# Minibinder variants against a DUF6036 domain-containing protein

The target was a DUF6036 domain-containing protein from an Acidobacteriota bacterium.

Target sequence: MPVDQETHALPSPWKEFLSELDDMLTEPVELHCIGGFVLTLFYGLPRTTGDIDYYTAIPPNLDLDAMAGQGSALHGKHKVWLHRVGVANLPEDYTTRLSEMASGQFKRLKILAPDAYDCILSKLERASPKDRDDADYLFRSQKLDAQVLRDRYKNELRHNLIGKIEWHDQTLELWIDIFTAPR

Starting binder sequence: SLGLMSREELEAPAKLYKENVDVPPEEGRAEFKELMLLKLKYSKGATDAELEAYEDVIQEIANEFI

Predicted starting complex, target first:
Amino acid sequence: MPVDQETHALPSPWKEFLSELDDMLTEPVELHCIGGFVLTLFYGLPRTTGDIDYYTAIPPNLDLDAMAGQGSALHGKHKVWLHRVGVANLPEDYTTRLSEMASGQFKRLKILAPDAYDCILSKLERASPKDRDDADYLFRSQKLDAQVLRDRYKNELRHNLIGKIEWHDQTLELWIDIFTAPR
Amino acid sequence: SLGLMSREELEAPAKLYKENVDVPPEEGRAEFKELMLLKLKYSKGATDAELEAYEDVIQEIANEFI
């Protein structure tokens, strides 16, 4: 079970930043967040984090960059910002597995985290040493199942890859060998 | 010798790496070397002594293909 972020207040400065953003909203808004913000504050990865990366906002076309992006008044005040990521490489049905962060703390804003398998798989495209270490931590700390990870890759990600299919296949199997090695 | 992975078996991953990863060559060679040592350790069960024995051949392959 992930760190219980649904009942935990977000720490500063994200609490104040997101509360002020929430106060500016006139309609319900969902953010599908990714990256270090989710990994550290929802999954408990022991490292510092900065900006809030998100892939999808619902409704679309709200000008979140002006409200809370880099260079906004909120950024200047709180020293963090909201960063839209154009490509997330998430499994096809990731939206069916989202969890709300800081549930009950906002009037209109919902901050949603992908499940741990989807977070790991989103890192496979870049697969840097840092991405691998983050995925290893997540796999072990969330007690994930290697076969579920393989099945989700096969069924929801592999067919959407633009090139590098053999590279992704080999990278995932190496990662699983690392993640499942006795410690 | 090279019982866990032959020289030819190491060359295929180097070519695949070069085809798929676009980084400066010094960075690429370092990353490739790390990946092959991880594969030997975790996928092939290499001991520390075997890993040491592979370092020169992996470096030679990295220099040749990356």

All structures and binding effects described here were computed, not observed in experiments.

## 1. A53→G

In our computational screen, the binder replacement A53→G was predicted to leave binding about the same. A53 lay in helix 3 and made no steady contact with the target, nor did glycine. Glycine generally favors helices less than alanine does, but no cost was apparent here. The starting design remained the current lead.

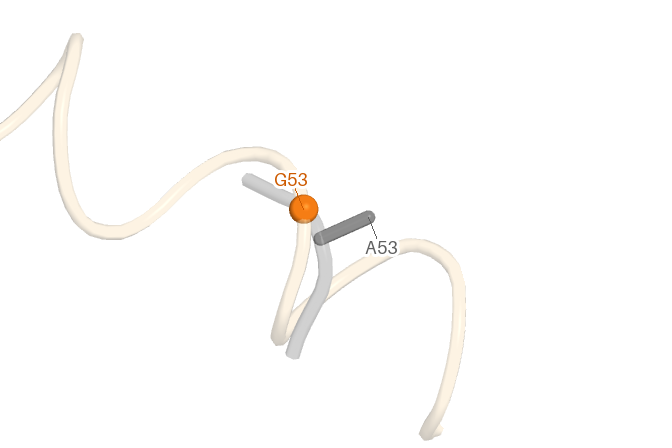
Binder replacement A53→G, with no target residue near enough to draw; close-ups show the old side chain in gray, the new one in orange and target residues in blue. The close-ups each come from a single predicted structure, whose polar contacts are dashed; a bond that most other predictions lack is treated as absent in the text.

## 2. P13→N

In silico, P13→N was expected to raise affinity for the target. P13, in helix 1, had no lasting target contact, while asparagine just grazed target Q170. So light a touch seemed insufficient to explain the gain. Proline lacks a backbone amide hydrogen, and removing it may have let the helix form more regularly. This variant became the current lead.

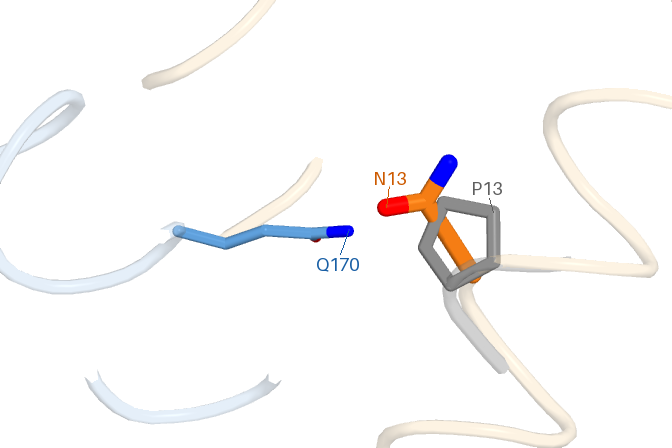
Binder replacement P13→N beside target Q170.

## 3. I61→T

Relative to the current lead, I61→T did not appreciably alter the predicted association. Neither isoleucine nor the smaller, more polar threonine engaged the target from this position in helix 3. The replacement was not kept.

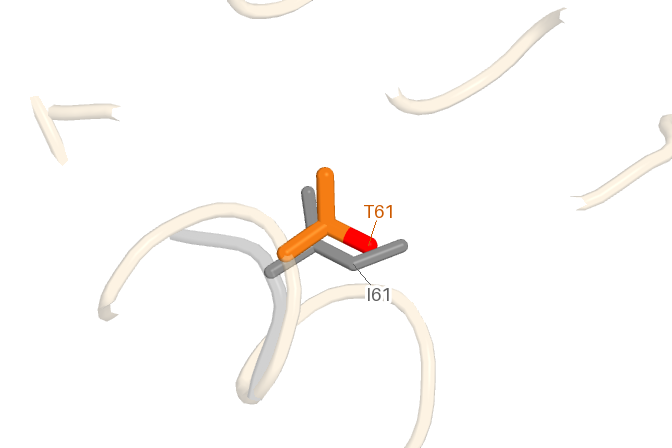
Binder replacement I61→T, with no target residue in drawing range.

## 4. E31→A

Our screen predicted essentially unchanged binding for E31→A. In the current lead, E31 of helix 2 only brushed target A127 and P129, and alanine made no steady contact. The glutamate apparently contributed little at this stage, although it was retained.

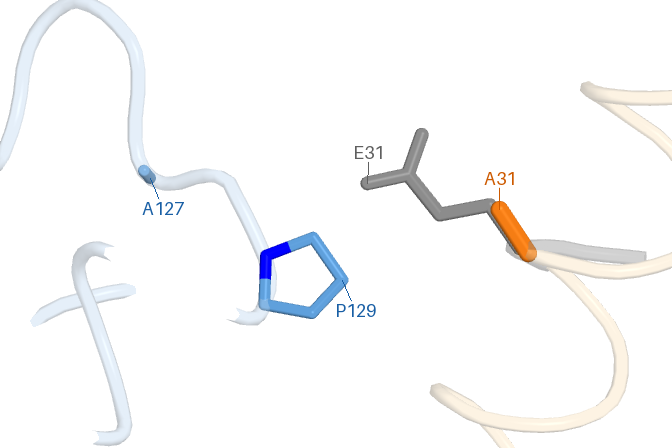
Binder replacement E31→A near target A127 and P129.

## 5. E27→Q

In silico, E27→Q was expected to increase affinity. The replacement removed a negative charge from helix 2 while preserving side-chain size. Neither residue touched the target consistently, so direct contacts did not explain the gain; an indirect effect on this acidic binder's charge or helix placement was possible. The variant became the current lead, carrying both N13 and Q27.

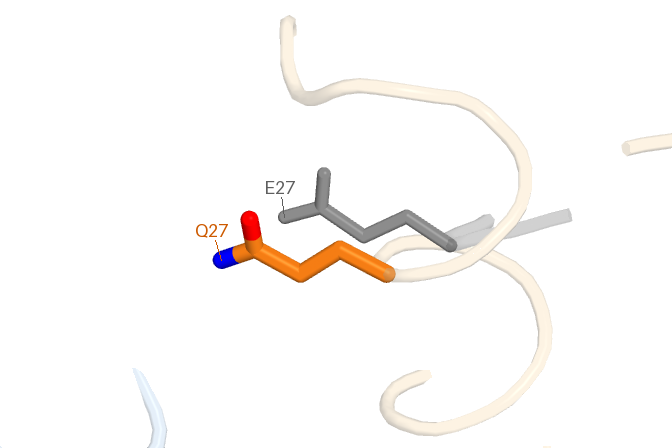
Binder replacement E27→Q, with no target residue close enough to show.

## 6. N13→R

Compared with the current lead, N13→R weakened the modelled association. Asparagine had only skimmed target Q170, whereas arginine formed a hydrogen bond with it. That bond may not have repaid the cost of restraining a long, charged side chain at the edge of the interface. N13 stayed.

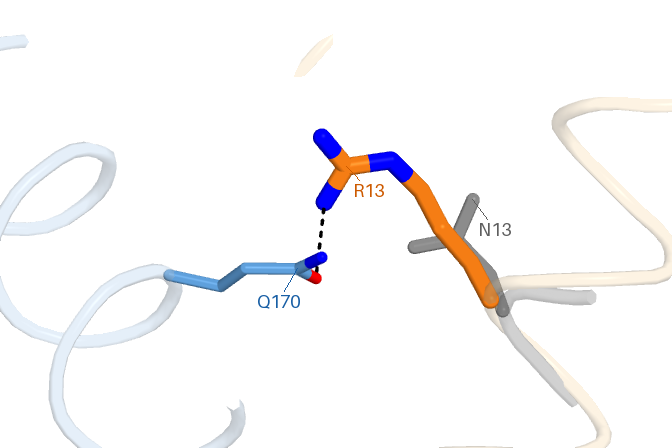
Binder replacement N13→R beside target Q170.

## 7. E34→F

In our computational screen, E34→F was predicted to weaken binding substantially. E34, in helix 2, formed a salt bridge with target R132. Phenylalanine still rested against that arginine but could not offer it a negative charge. The result suggested that charge pairing mattered more here than added hydrophobic surface, and E34 was kept.

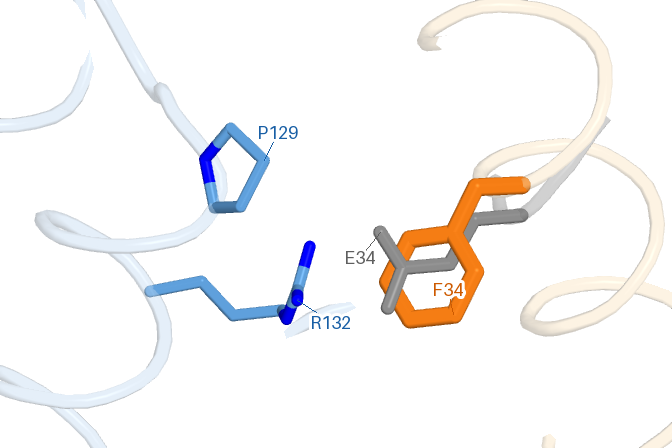
Binder replacement E34→F with target P129 and R132.

## 8. E31→P

In silico, E31→P was expected to lower affinity sharply. In the current lead, E31 now packed against target P129, and proline lost that contact. Binder N20 gained a hydrogen bond to the backbone of target K164, but this did not compensate. Proline probably also disturbed helix 2, just a turn from E34. The variant was discarded.

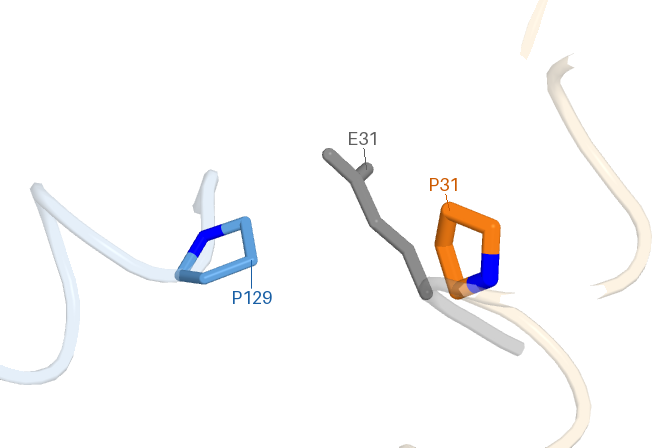
Binder replacement E31→P near target P129.

## 9. E31→S

Relative to the current lead, E31→S weakened the predicted association, though less than proline had. Serine likewise gave up the packing against target P129. Alanine had been tolerated, but in an earlier lead where that contact was marginal. The firmer contact may have made E31 more valuable, or serine and proline may simply have suited the helix less well than alanine. E31 remained.

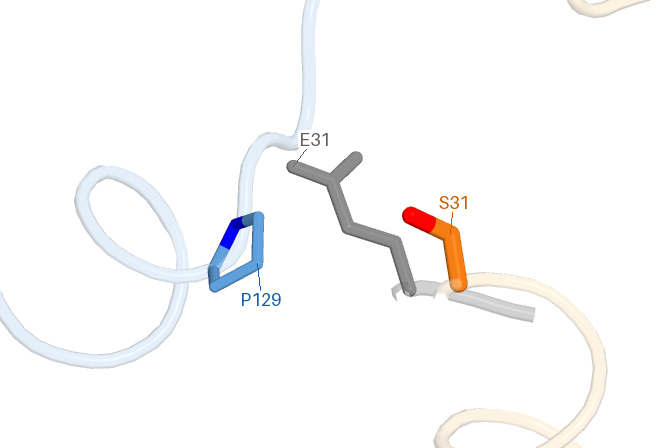
Binder replacement E31→S near target P129.

## 10. N20→W

Our screen predicted weaker binding for N20→W. N20, in helix 1, lay against target K164 and W167 and hydrogen-bonded to K164 through its own backbone. Tryptophan kept the packing and extended it to target G163, but the hydrogen bond disappeared. The bulky ring may have disrupted a close polar fit against this target loop, and it was not adopted.

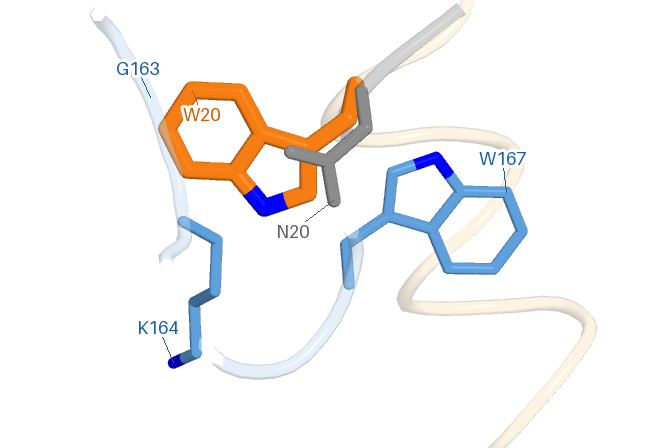
Binder replacement N20→W with target G163, K164 and W167.

## 11. L16→R

In silico, L16→R was expected to reduce affinity. From helix 1, L16 packed against target E166, W167 and Q170. Arginine stayed against W167 and formed a salt bridge with E166, but lost the Q170 contact. Leucine's compact, nonpolar shape apparently suited this surface better than a flexible, charged side chain did, even one with a partner available. L16 was retained.

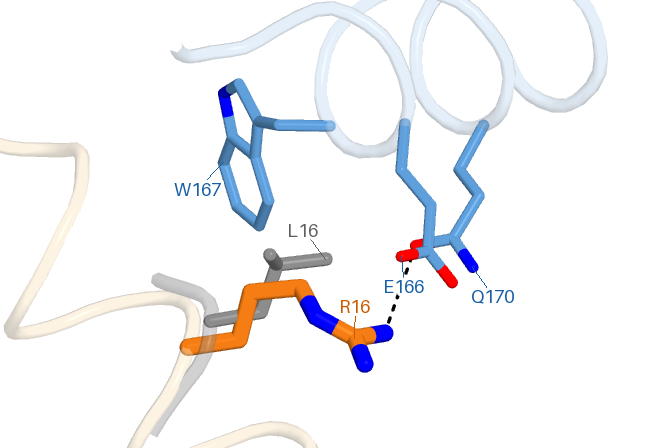
Binder replacement L16→R with target E166, W167 and Q170.

## 12. N20→D

Compared with the current lead, N20→D greatly weakened the modelled association. Aspartate packed against target G163, K164 and W167, and a hydrogen bond to the backbone of K164 replaced the one made by N20's own backbone. Binder V21 lost its contact with W167. Because aspartate and asparagine are similar in size, the likely problem was a negative charge partly shielded from water, despite the nearby lysine. The variant was dropped.

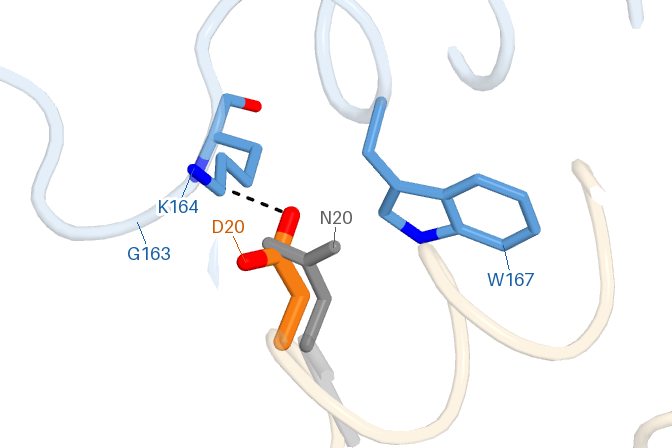
Binder replacement N20→D with target G163, K164 and W167.

## 13. N20→Q

In our computational screen, N20→Q was predicted to leave binding roughly unchanged. Like aspartate, glutamine contacted target G163, K164 and W167 and hydrogen-bonded to the K164 backbone. Binder V21 again left W167, so that loss alone was unlikely to explain the aspartate result. Binder E19 also gained a salt bridge with K164, which may have offset some cost. Position 20 appeared to prefer a neutral amide, and the current lead kept N20.

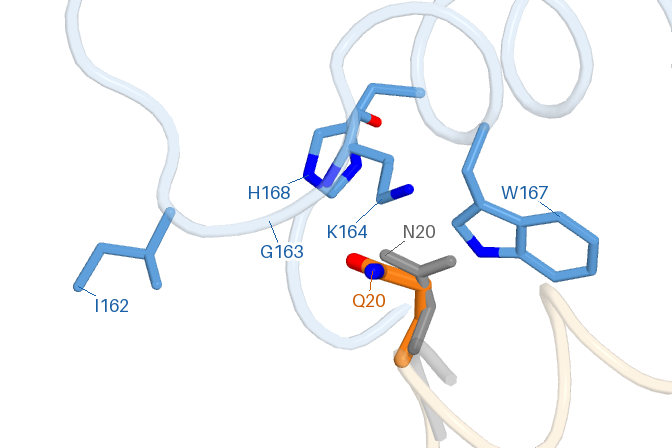
Binder replacement N20→Q with target I162, G163, K164, W167 and H168.

## 14. V21→E

In silico, V21→E was expected to lower affinity markedly. V21, in the loop after helix 1, rested against target W167. Glutamate maintained that contact but brought a carboxylate to the aromatic patch without gaining a salt bridge. The cost of drawing this charge away from water offered a plausible explanation. V21 stayed.

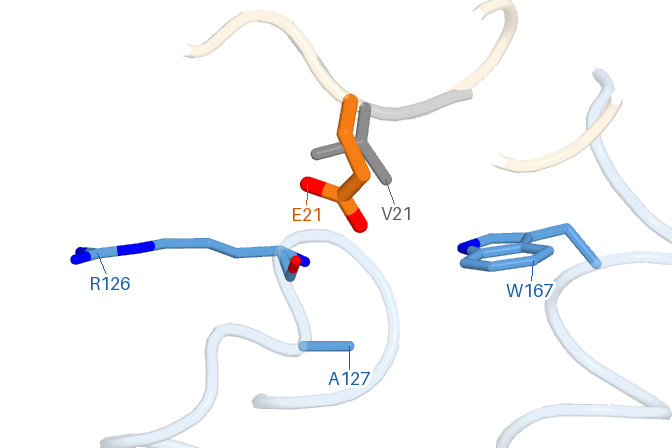
Binder replacement V21→E with target R126, A127 and W167.

## 15. Y42→R

Relative to the current lead, Y42→R severely weakened the predicted association. Y42, in helix 2, lay across target D177, I178 and A181. The arginine variant could not be placed reliably on the target, so its contacts were unknown. The tyrosine ring probably supplied a broad packing surface that arginine could not replace, despite the possibility of pairing with D177. Y42 was kept.

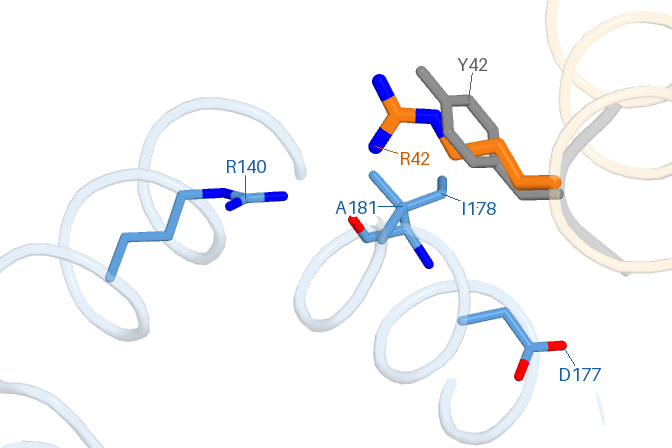
Binder replacement Y42→R, overlaid on the earlier design's pose, with target R140, D177, I178 and A181.

## 16. V21→Y

Our screen predicted little change in binding for V21→Y. Tyrosine preserved valine's packing against target W167, reached R126, and hydrogen-bonded to W167 and the backbone of E125. Elsewhere, binder N13 came against W167, and binder L16 and E19 against target K164. These additions brought no net gain. Together with the glutamate result, this suggested that position 21 tolerated bulk better than negative charge. The current lead kept valine.

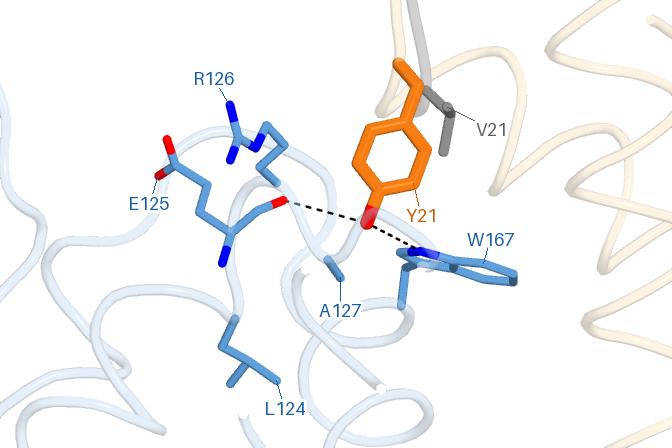
Binder replacement V21→Y with target L124, E125, R126, A127 and W167.

## 17. K15→R

In silico, K15→R was not expected to alter affinity appreciably. The exchange preserved a positive charge in helix 1, and neither side chain held a steady contact with the target. K15 remained in place.

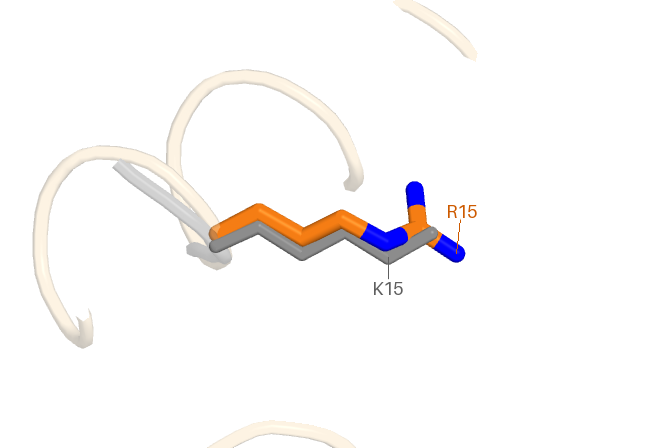
Binder replacement K15→R, with no target residue near enough to display.

## 18. L38→T

Compared with the current lead, L38→T weakened the modelled association considerably. L38, in helix 2, packed against target R132 and I178, while threonine reached only I178. Binder Y42 also lost its contact with target D177, and a new hydrogen bond from binder N20 to the target K164 backbone did not make up the difference. The shorter, more polar threonine probably underfilled the site and loosened neighboring packing. L38 was retained.

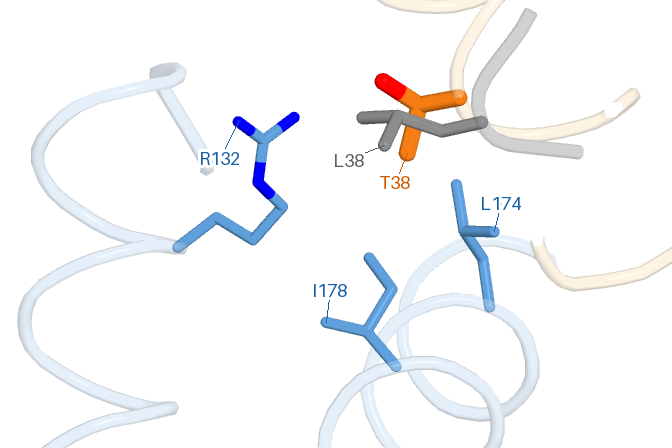
Binder replacement L38→T with target R132, L174 and I178.

## The resulting design

The best design overall came from variant 5 and combined P13→N with E27→Q.

Final binder sequence: SLGLMSREELEANAKLYKENVDVPPEQGRAEFKELMLLKLKYSKGATDAELEAYEDVIQEIANEFI

Its interface was modelled with confidence, and it was predicted to bind far better than the starting design. Neither replacement made a substantial target contact, but several unchanged binder residues gained interactions: L16 with target Q170, N20 with K164 through a hydrogen bond, E31 with P129, and L35 with L174.

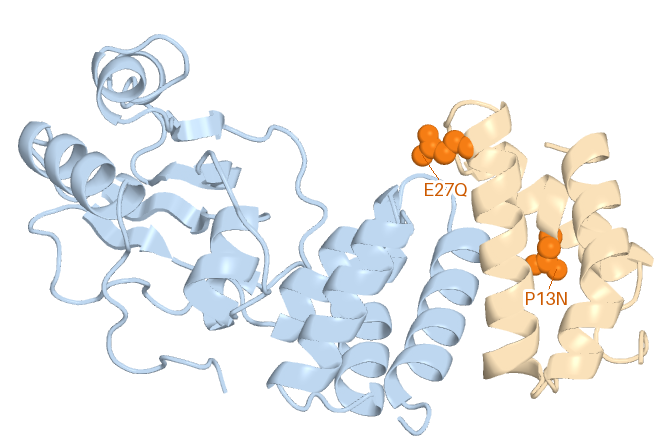
The whole final complex, with the target in pale blue, the binder in pale orange and side chains that differ from the start as orange spheres.

## What the predictions favored for this target

The predictions favored surrounding target W167 with uncharged binder side chains at positions 16, 17, 20, 21 and 35. Leucine suited position 16, a neutral amide (asparagine or glutamine) suited 20, and either valine or tyrosine served at 21. Y17 and L35 contributed packing but were never varied.

Along binder helix 2, the models favored an acidic residue at 34 to pair with target R132, leucine at 38 against R132 and I178, and tyrosine at 42 across D177, I178 and A181. Binder E31 was worth keeping once it packed against target P129, and binder S43, also untested, hydrogen-bonded to target D177. Outside these main contacts, asparagine was preferred at binder position 13 and glutamine at 27.

The replacements to avoid were negative charges at binder positions 20 and 21, tryptophan at 20, arginine at 13, 16 or 42, proline or serine at 31, and anything like phenylalanine at 34 or threonine at 38 that gave up the existing charge pairing or packing. An extra hydrogen bond or salt bridge did not by itself improve predicted binding; the models favored preserving the fit around target W167, R132 and I178.